A phenylalanine just past the first helix, followed by two prolines, is the landmark of this site on the DNA utilization protein GntX from Aneurinibacillus. The starting design, a 74-residue minibinder, surrounded that ring with side chains from its first two helices. All structures and effects described here were predicted by computer and judged at the interface, not measured.

Target: MTLWQTARRFVLDVLFPPFPPCLYCGQEANEKSFAAGTAFVCQDCMSGFIRIEGPICSVCGRPWIQGEICRDCVRRTHQAFCQSRSAVTYNEKAKEWLARYKYRGDRVLAPVLAELLYEVWQREYASLSIDVIAYMPLHEDRLMERTFNQAEELARLLGERVRIPVCGLLVRTRATEKQSMKGRGDRLAALQHIFAPAAVARSFRRVLLVDDVYTTGSSMQAAAQVIRQQWSQAEVYGITWAR

Starting binder: MDLKNKHPDSPEFIKEVRIAARKYRKYVEENADSEESFFDLAFSSFGKMVDEFAPYMPGLTPESFLEYQEKHLH

This is the structural model for those sequences.
């Protein structure tokens, strides 16, 4: 490459910077790429995600066409959260991305996951006057293994994007709960009380609780019960990346 | 996208700047045949890009746009 060709390239790069490489595959991004903050993911890398945008259960947000509420939610005897919504189907693509994020510590993926959450927030929650974003607490053992709380990181990215305060309203019960589980009655009580409220001296009307995956809704239900018991005027809404 | 209601630091605005930069880069690459014509075309094209975004970025100058690009596009 000649000095002239090097100078030409330098001037073009300064005046007209190229798109950065795709965060996932490294190919140059373009105008069709998915944008997440300053990061981009190309169309090919995004193509395996299945966004949950069609008819859904009004409660849990699963794809559902046979009425307003799915059979699982009709059978639920009590409901502590108002609704939950999810960004993508928990398919093989979503499992691969979460495995890299959770266990391989590939936190550069966080902005992409958070932008998919932001799409859900815009569609489902922007008009609801959410006043605080909370997140599912991570058990101490998983925090040691993963070195960070995924739900917390996603909640903080979303909160910054939508300008809503993020607050740790919940903690997991400590490892000393295992001692109380030695008795049969103590074991059952510990399984029912996996969350406790954090010491936050504020009132809240509408709490948006962030988690990474919705499966049966049991953890969302348990967390929402604790929040509503401690902050009795609060309505709890759920948002998860996948289900 | 309607940039009138978007902050220049927003991801949506930054993406539009990247798209414009790609457009003008391609134009310069395709139409500059010599060293002299290259520099004239590159700087005049950059001026046109600045003019394109000036309505959305109060007080924009070529220098401040380069500072913006360094902050957000690098």
């Amino acid at each position: 490459m000649t000095l002239w060709q090097t100078a030409r390239r330098f001037v073009l790069d300064v005046l007209f910077p190229p798109f950065p490489p795709c965060l996932y595959c490294g190919q140059e991004a373009n105008e069709k790429s998915f944008a997440a903050g300053t990061a981009f993911v190309c169309q090919d890398c995004m193509s395996g995600f299945i966004r949950i945008e069609g008819p859904i259960c009004s409660v849990c947000g699963r794809p559902w066409i046979q009425g307003e509420i799915c059979r699982d939610c009709v059978r639920r005897t009590h409901q502590a959260f108002c609704q939950s919504r999810s960004a993508v189907t928990y398919n093989e693509k979503a499992k691969e991305w979460l495995a890299r994020y959770k266990y391989r510590g590939d936190r550069v993926l966080a902005p992409v996951l958070a932008e998919l959450l932001y799409e859900v927030w815009q569609r489902e929650y922007a008009s609801l006057s959410i006043d605080v974003i909370a997140y599912m607490p991570l058990h101490e053992d998983r925090l040691m293994e993963r070195t960070f709380n995924q739900a917390e990181e996603l909640a903080r990215l979303l909160g910054e994007r939508v300008r809503i305060p993020v607050c740790g309203l919940l903690v997991r019960t400590r490892a000393t709960e295992k001692q109380s589980m030695k008795g049969r009655g103590d074991r059952l009580a510990a399984l029912q009380h996996i969350f406790a409220p954090a010491a936050v001296a504020r009132s809240f009307r509408r709490v948006l609780l962030v988690d990474d995956v919705y499966t049966t809704g049991s953890s969302m239900q348990a967390a929402a019960q604790v929040i509503r018991q401690q902050w009795s005027q609060a309505e709890v809404y759920g948002i998860t990346w996948a289900r | 996208m309607d940039l009138k209601n978007k902050h220049p630091d927003s991801p949506e605005f930054i993406k539009e700047v990247r798209i414009a930069a790609r457009k003008y880069r391609k134009y310069v690459e395709e139409n500059a045949d010599s060293e002299e014509s290259f520099f004239d075309l590159a700087f005049s094209s950059f001026g046109k890009m600045v003019d394109e975004f000036a309505p959305y970025m109060p007080g924009l100058t070529p220098e401040s746009f380069l500072e913006y690009q360094e902050k957000h596009l690098h």

Each round mutated the incumbent, the best design so far, and was compared with it.

Round 1 combined R22K and T61S. The binder's Arg22, in helix 1, lay against the target's Phe19 and formed salt bridges with Glu28 and Glu31, while its loop residue Thr61 had no steady contact. Computed binding went up, and both mutations were carried forward. Lys22 kept Phe19 and the Glu31 bridge, and Ser61 stayed clear of the target. Elsewhere, the binder's Pro11 gained contact with the target's Ala35 and Ala36. A shift in how helix 1 sat may have helped, but neither mutation can be credited alone.

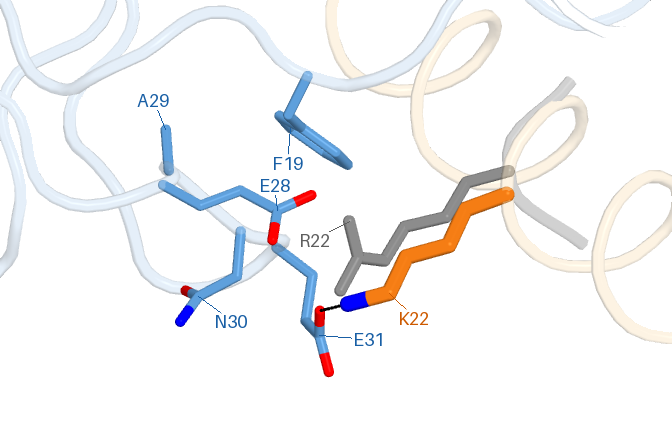
R22K near the target's Phe19, Glu28 and Glu31, with the old side chain gray, the new one orange and target residues blue. Each close-up shows one of several predicted models, with close polar atoms joined by dashes; only those that persist from model to model count as bonds in the text.

Round 2 paired K15E with F43K. The binder's Lys15, in helix 1, hydrogen-bonded to the backbone of the target's Glu31 and Ser33 and also touched Ala35 and Phe40. Phe43, in binder helix 2, rested on the target's Leu15. Computed binding went down. Glu15 only grazed Glu31, Lys43 found no steady partner, and the binder's Pro11 lost its hold on target residues 35 to 37. Glutamate cannot donate lysine's hydrogen bonds and would repel Glu31, though losing the ring at 43 may also have mattered.

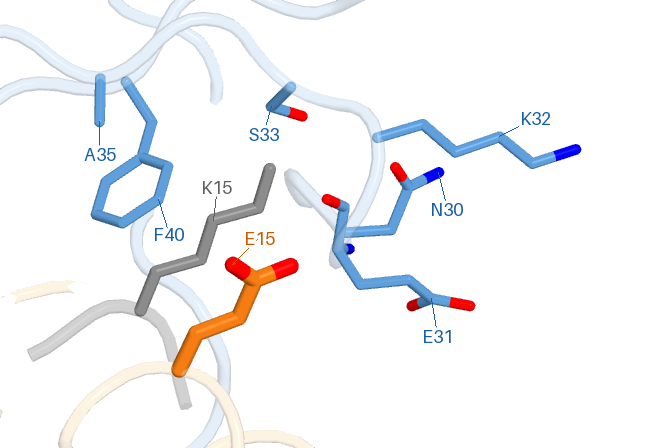
K15E beside the target's Glu31, Ser33, Ala35 and Phe40.

In round 3, I19R replaced a helix 1 isoleucine that touched the target's Phe19 and Glu31. This lowered computed binding. Arg19 reached Glu31 without forming a salt bridge and no longer met Phe19, so a useful nonpolar contact had probably been given up for nothing.

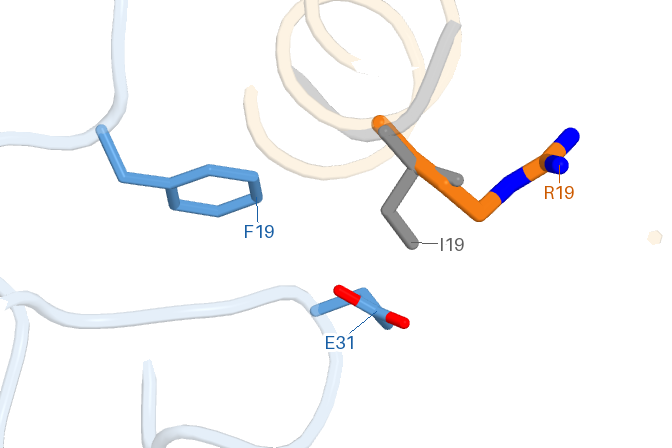
I19R with the target's Phe19 and Glu31.

Round 4 brought R18N and A21V, both in helix 1. Arg18 hydrogen-bonded to the backbone of the target's Pro18 and also lay along Phe19, Pro20 and Phe40; the binder's Ala21 touched the landmark, Phe16. The pair sent computed binding down. Asn18 kept only the phenylalanines, Val21 added the target's Pro17, and the binder's Lys22 lost its salt bridge. Asparagine may have been too short to cover the prolines, although crowding by valine could have contributed.

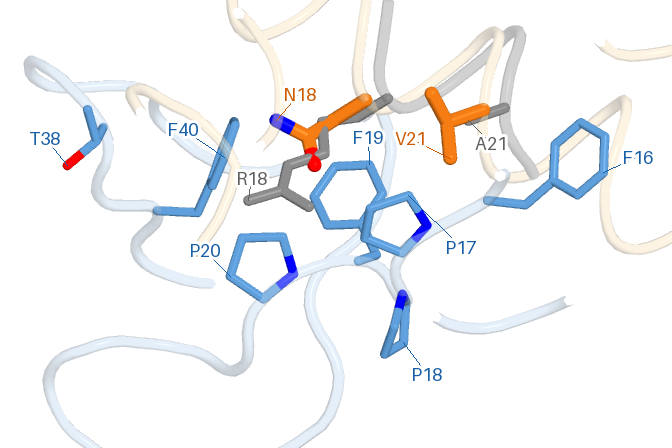
R18N and A21V along the target's Phe16 to Pro20 and Phe40.

Round 5 tested E35Y, where a helix 2 glutamate leaned on the target's Trp4. Computed binding held about level, and the incumbent stayed. Tyr35 also touched Trp4, but the binder's Phe39 ceased to, so one contact may simply have displaced another.

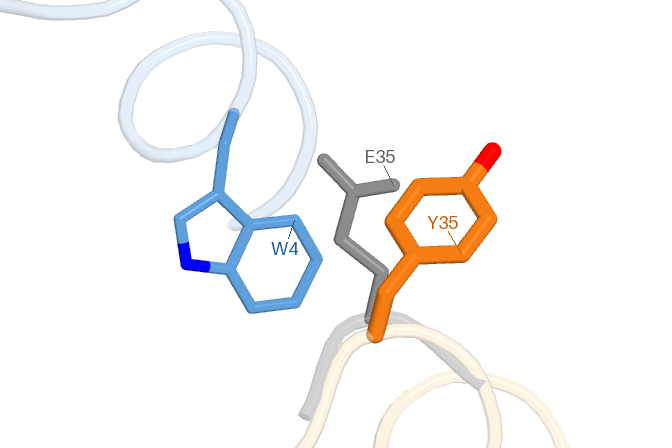
E35Y next to the target's Trp4.

K15P and A32Q came together in round 6. The binder's Lys15 held the target's Glu31 and Ser33 backbone, and its loop residue Ala32 brushed the target's Arg8. Computed binding fell. Gln32 settled against Arg8, but Pro15 made no steady contact, and the binder's Pro11 again came away from the target. Proline offers no hydrogen-bond donor and tends to disturb helices, making it the likelier cause.

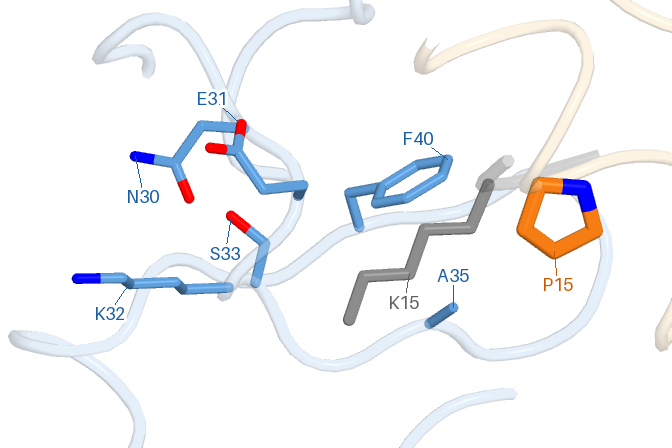
K15P facing the target's Glu31, Ser33 and Phe40.

Round 7 joined D9E to K15E. The binder's Asp9, in a loop, had no steady target contact, whereas Lys15 had its backbone hydrogen bonds. The result was a drop in computed binding. Glu9 remained out of contact, and Glu15 and Pro11 behaved as in round 2. With the binder's Phe43 intact this time, the evidence pointed more firmly to the missing lysine.

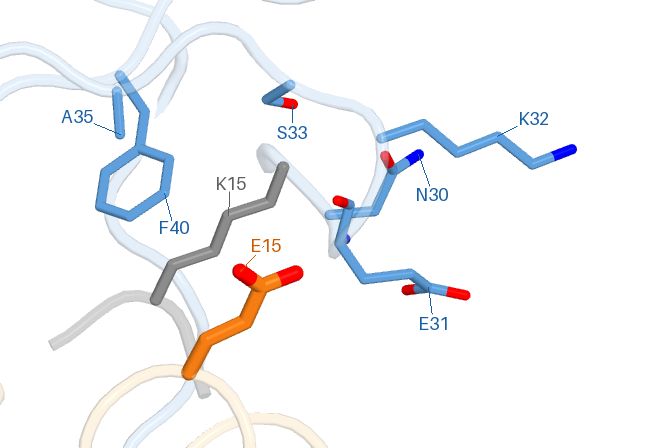
K15E near the target's Glu31, Lys32 and Ser33.

Round 8 introduced I19V and F38Q. The binder's Ile19 touched the target's Phe19 and Glu31, while Phe38, in helix 2, spanned Trp4, Arg8, Val11 and Leu12 on the target's first helix. Computed binding declined. Val19 lost Phe19, as arginine had, and Gln38 kept only Arg8, to which it hydrogen-bonded. Either the shorter side chain at 19 or a polar group on a largely nonpolar helix face could explain the loss.

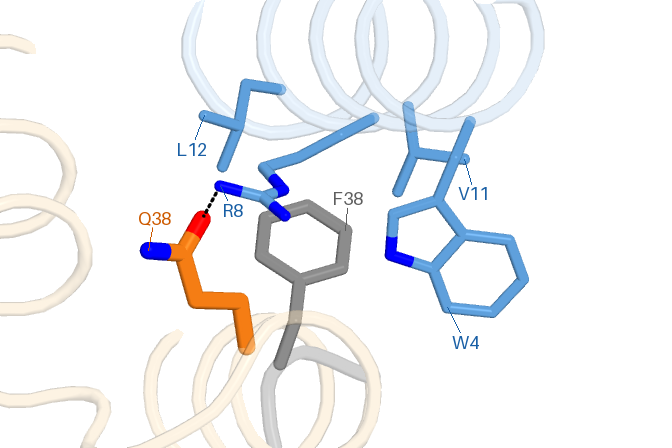
F38Q against the target's Trp4, Arg8, Val11 and Leu12.

Round 9 made Q69Y in helix 3, where the glutamine hydrogen-bonded to the backbone of the target's Val14 and touched Pro17. Computed binding rose, and this design became the incumbent. Tyr69 hydrogen-bonded to the backbone of Leu15 and nestled against both Leu15 and Pro17. Tyrosine probably suited the spot because it could satisfy a backbone group while covering nonpolar surface.

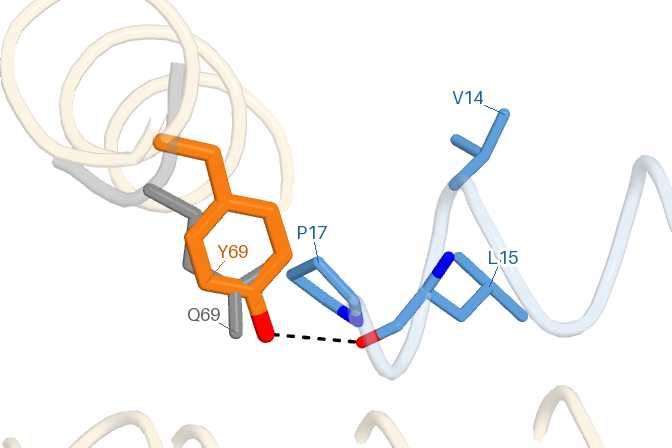
Q69Y with the target's Val14, Leu15 and Pro17.

Round 10 tried R18Y, replacing the binder arginine that bonded to the target's Pro18 backbone and stretched across Phe19, Pro20 and Phe40. Up went computed binding, and the mutation was kept. Tyr18 gave up the hydrogen bond but retained all those neighbors and added Pro17. Aromatic rings stack well on prolines, and the contrast with asparagine suggests that broad coverage counted for more than the bond.

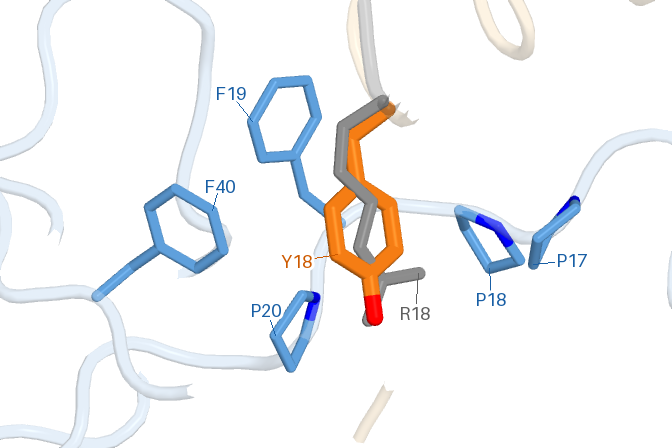
R18Y over the target's Pro17, Pro18, Phe19, Pro20 and Phe40.

In round 11, F39Q removed a helix 2 ring that touched the target's Trp4 and Val11. Computed binding hardly moved, so the incumbent stood. Gln39 made no steady contact, implying that the ring had contributed little, perhaps because the binder's Phe38 covered the same residues.

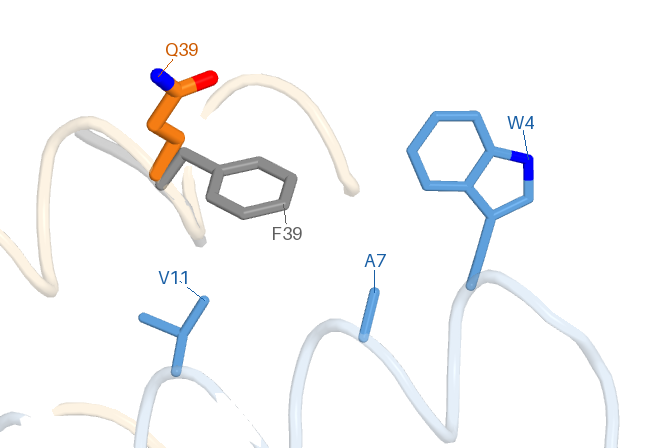
F39Q near the target's Trp4, Ala7 and Val11.

Round 12 coupled K15F with A42T. The binder's Lys15 still bonded to the target's Glu31 and Ser33, and Ala42, in helix 2, lightly touched the target's Val11, Leu15 and Phe16. Computed binding went down sharply. Phe15 contacted the target's Phe19, Glu31, Ala35 and Phe40 but made no hydrogen bonds, and the binder's Ile19 lost Phe19. Thr42 remained in faint contact, now also with Leu12. A ring apparently could not replace lysine's polar bonds, though threonine may share responsibility for the size of the drop.

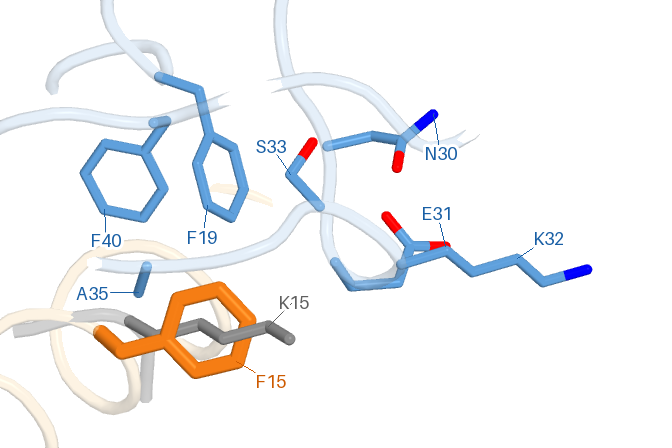
K15F among the target's Phe19, Glu31, Ala35 and Phe40.

Round 13 applied F38I to the binder ring spanning the target's Trp4, Arg8, Val11 and Leu12. Computed binding was essentially unchanged, and the mutation was not adopted. Ile38 touched only Arg8, but the binder's Glu35 gained a salt bridge to that arginine and its Phe39 reached Ala7 and Arg8, possibly compensating. Losing the ring alone was therefore unlikely to explain round 8.

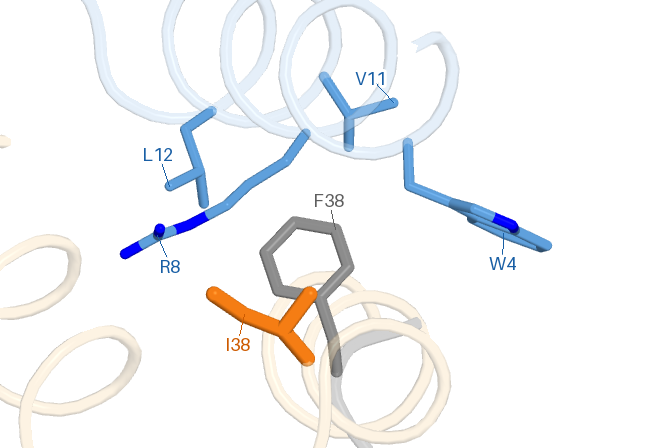
F38I beside the target's Trp4, Arg8, Val11 and Leu12.

Round 14 combined E29Q and E35K. The binder's Glu29, in helix 1, touched the target's Leu12, and its Glu35 touched Trp4. Computed binding stayed about the same, as did the incumbent. Gln29 and Lys35 kept those partners, suggesting that the contacts depended little on charge.

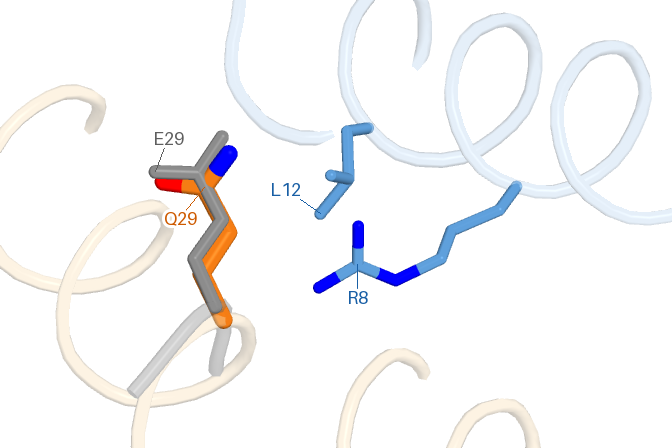
E29Q near the target's Arg8 and Leu12.

E29L and F43Y made up round 15, changing the binder residues that rested on the target's Leu12 and Leu15, respectively. No clear change in computed binding followed, and neither was kept. Leu29 and Tyr43 preserved the same contacts, so a greasier side chain at 29 and a hydroxyl at 43 seemed merely tolerated.

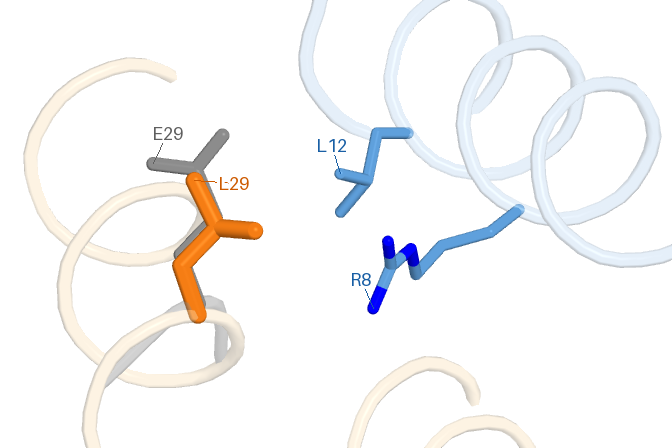
E29L near the target's Arg8 and Leu12.

Round 16 examined S45A, at a helix 2 serine that skimmed the target's Phe16. Computed binding remained steady, leaving the incumbent in place. Ala45 met the ring more fully, but the improvement was presumably too small to matter.

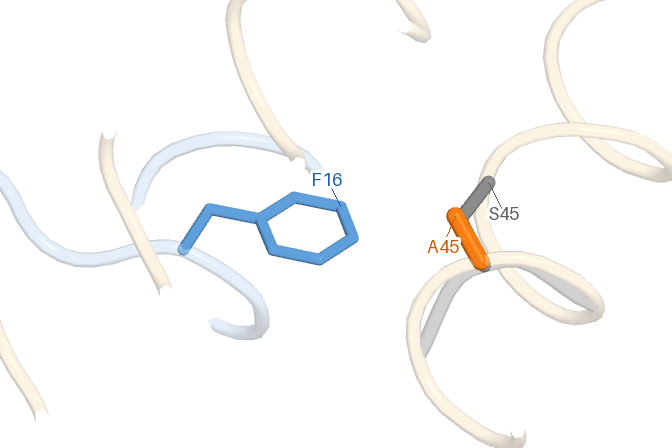
S45A beside the target's Phe16.

The best design overall came from round 10 and carried R18Y, R22K, T61S and Q69Y. Its computed binding was far above that of the start, and its interface was predicted with confidence.

Final binder: MDLKNKHPDSPEFIKEVYIAAKKYRKYVEENADSEESFFDLAFSSFGKMVDEFAPYMPGLSPESFLEYYEKHLH

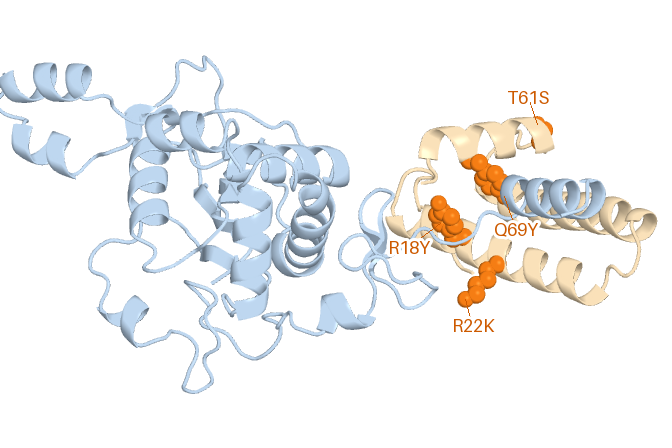
The final complex, with the target pale blue, the binder pale orange and the side chains that differ from the start as orange spheres.

The predictions favor a binder that covers the target's nonpolar stretch from Leu15 to Pro20 while bonding to exposed backbone. That means a broad aromatic side chain at binder position 18, tyrosine at 69, and isoleucine at 19 to reach the target's Phe19. They favor lysine at 15 for the backbone of the target's Glu31 and Ser33, and are consistent with lysine at 22 for the Glu31 charge. The binder's Tyr24, Arg25, Val28, Phe46 and Met49 enclosed the target's Phe16, with Arg25 also bridging to Asp13, but their importance went untested.

Binder positions 29, 35, 39 and 45 appeared tolerant, as did 38 toward isoleucine and 43 toward tyrosine. The predictions argue against arginine at 19 and, on the evidence of paired mutations, against asparagine at 18, valine at 19, glutamine at 38 and lysine at 43. The most consistent warning concerns the binder's Lys15: every design that replaced it lost computed binding.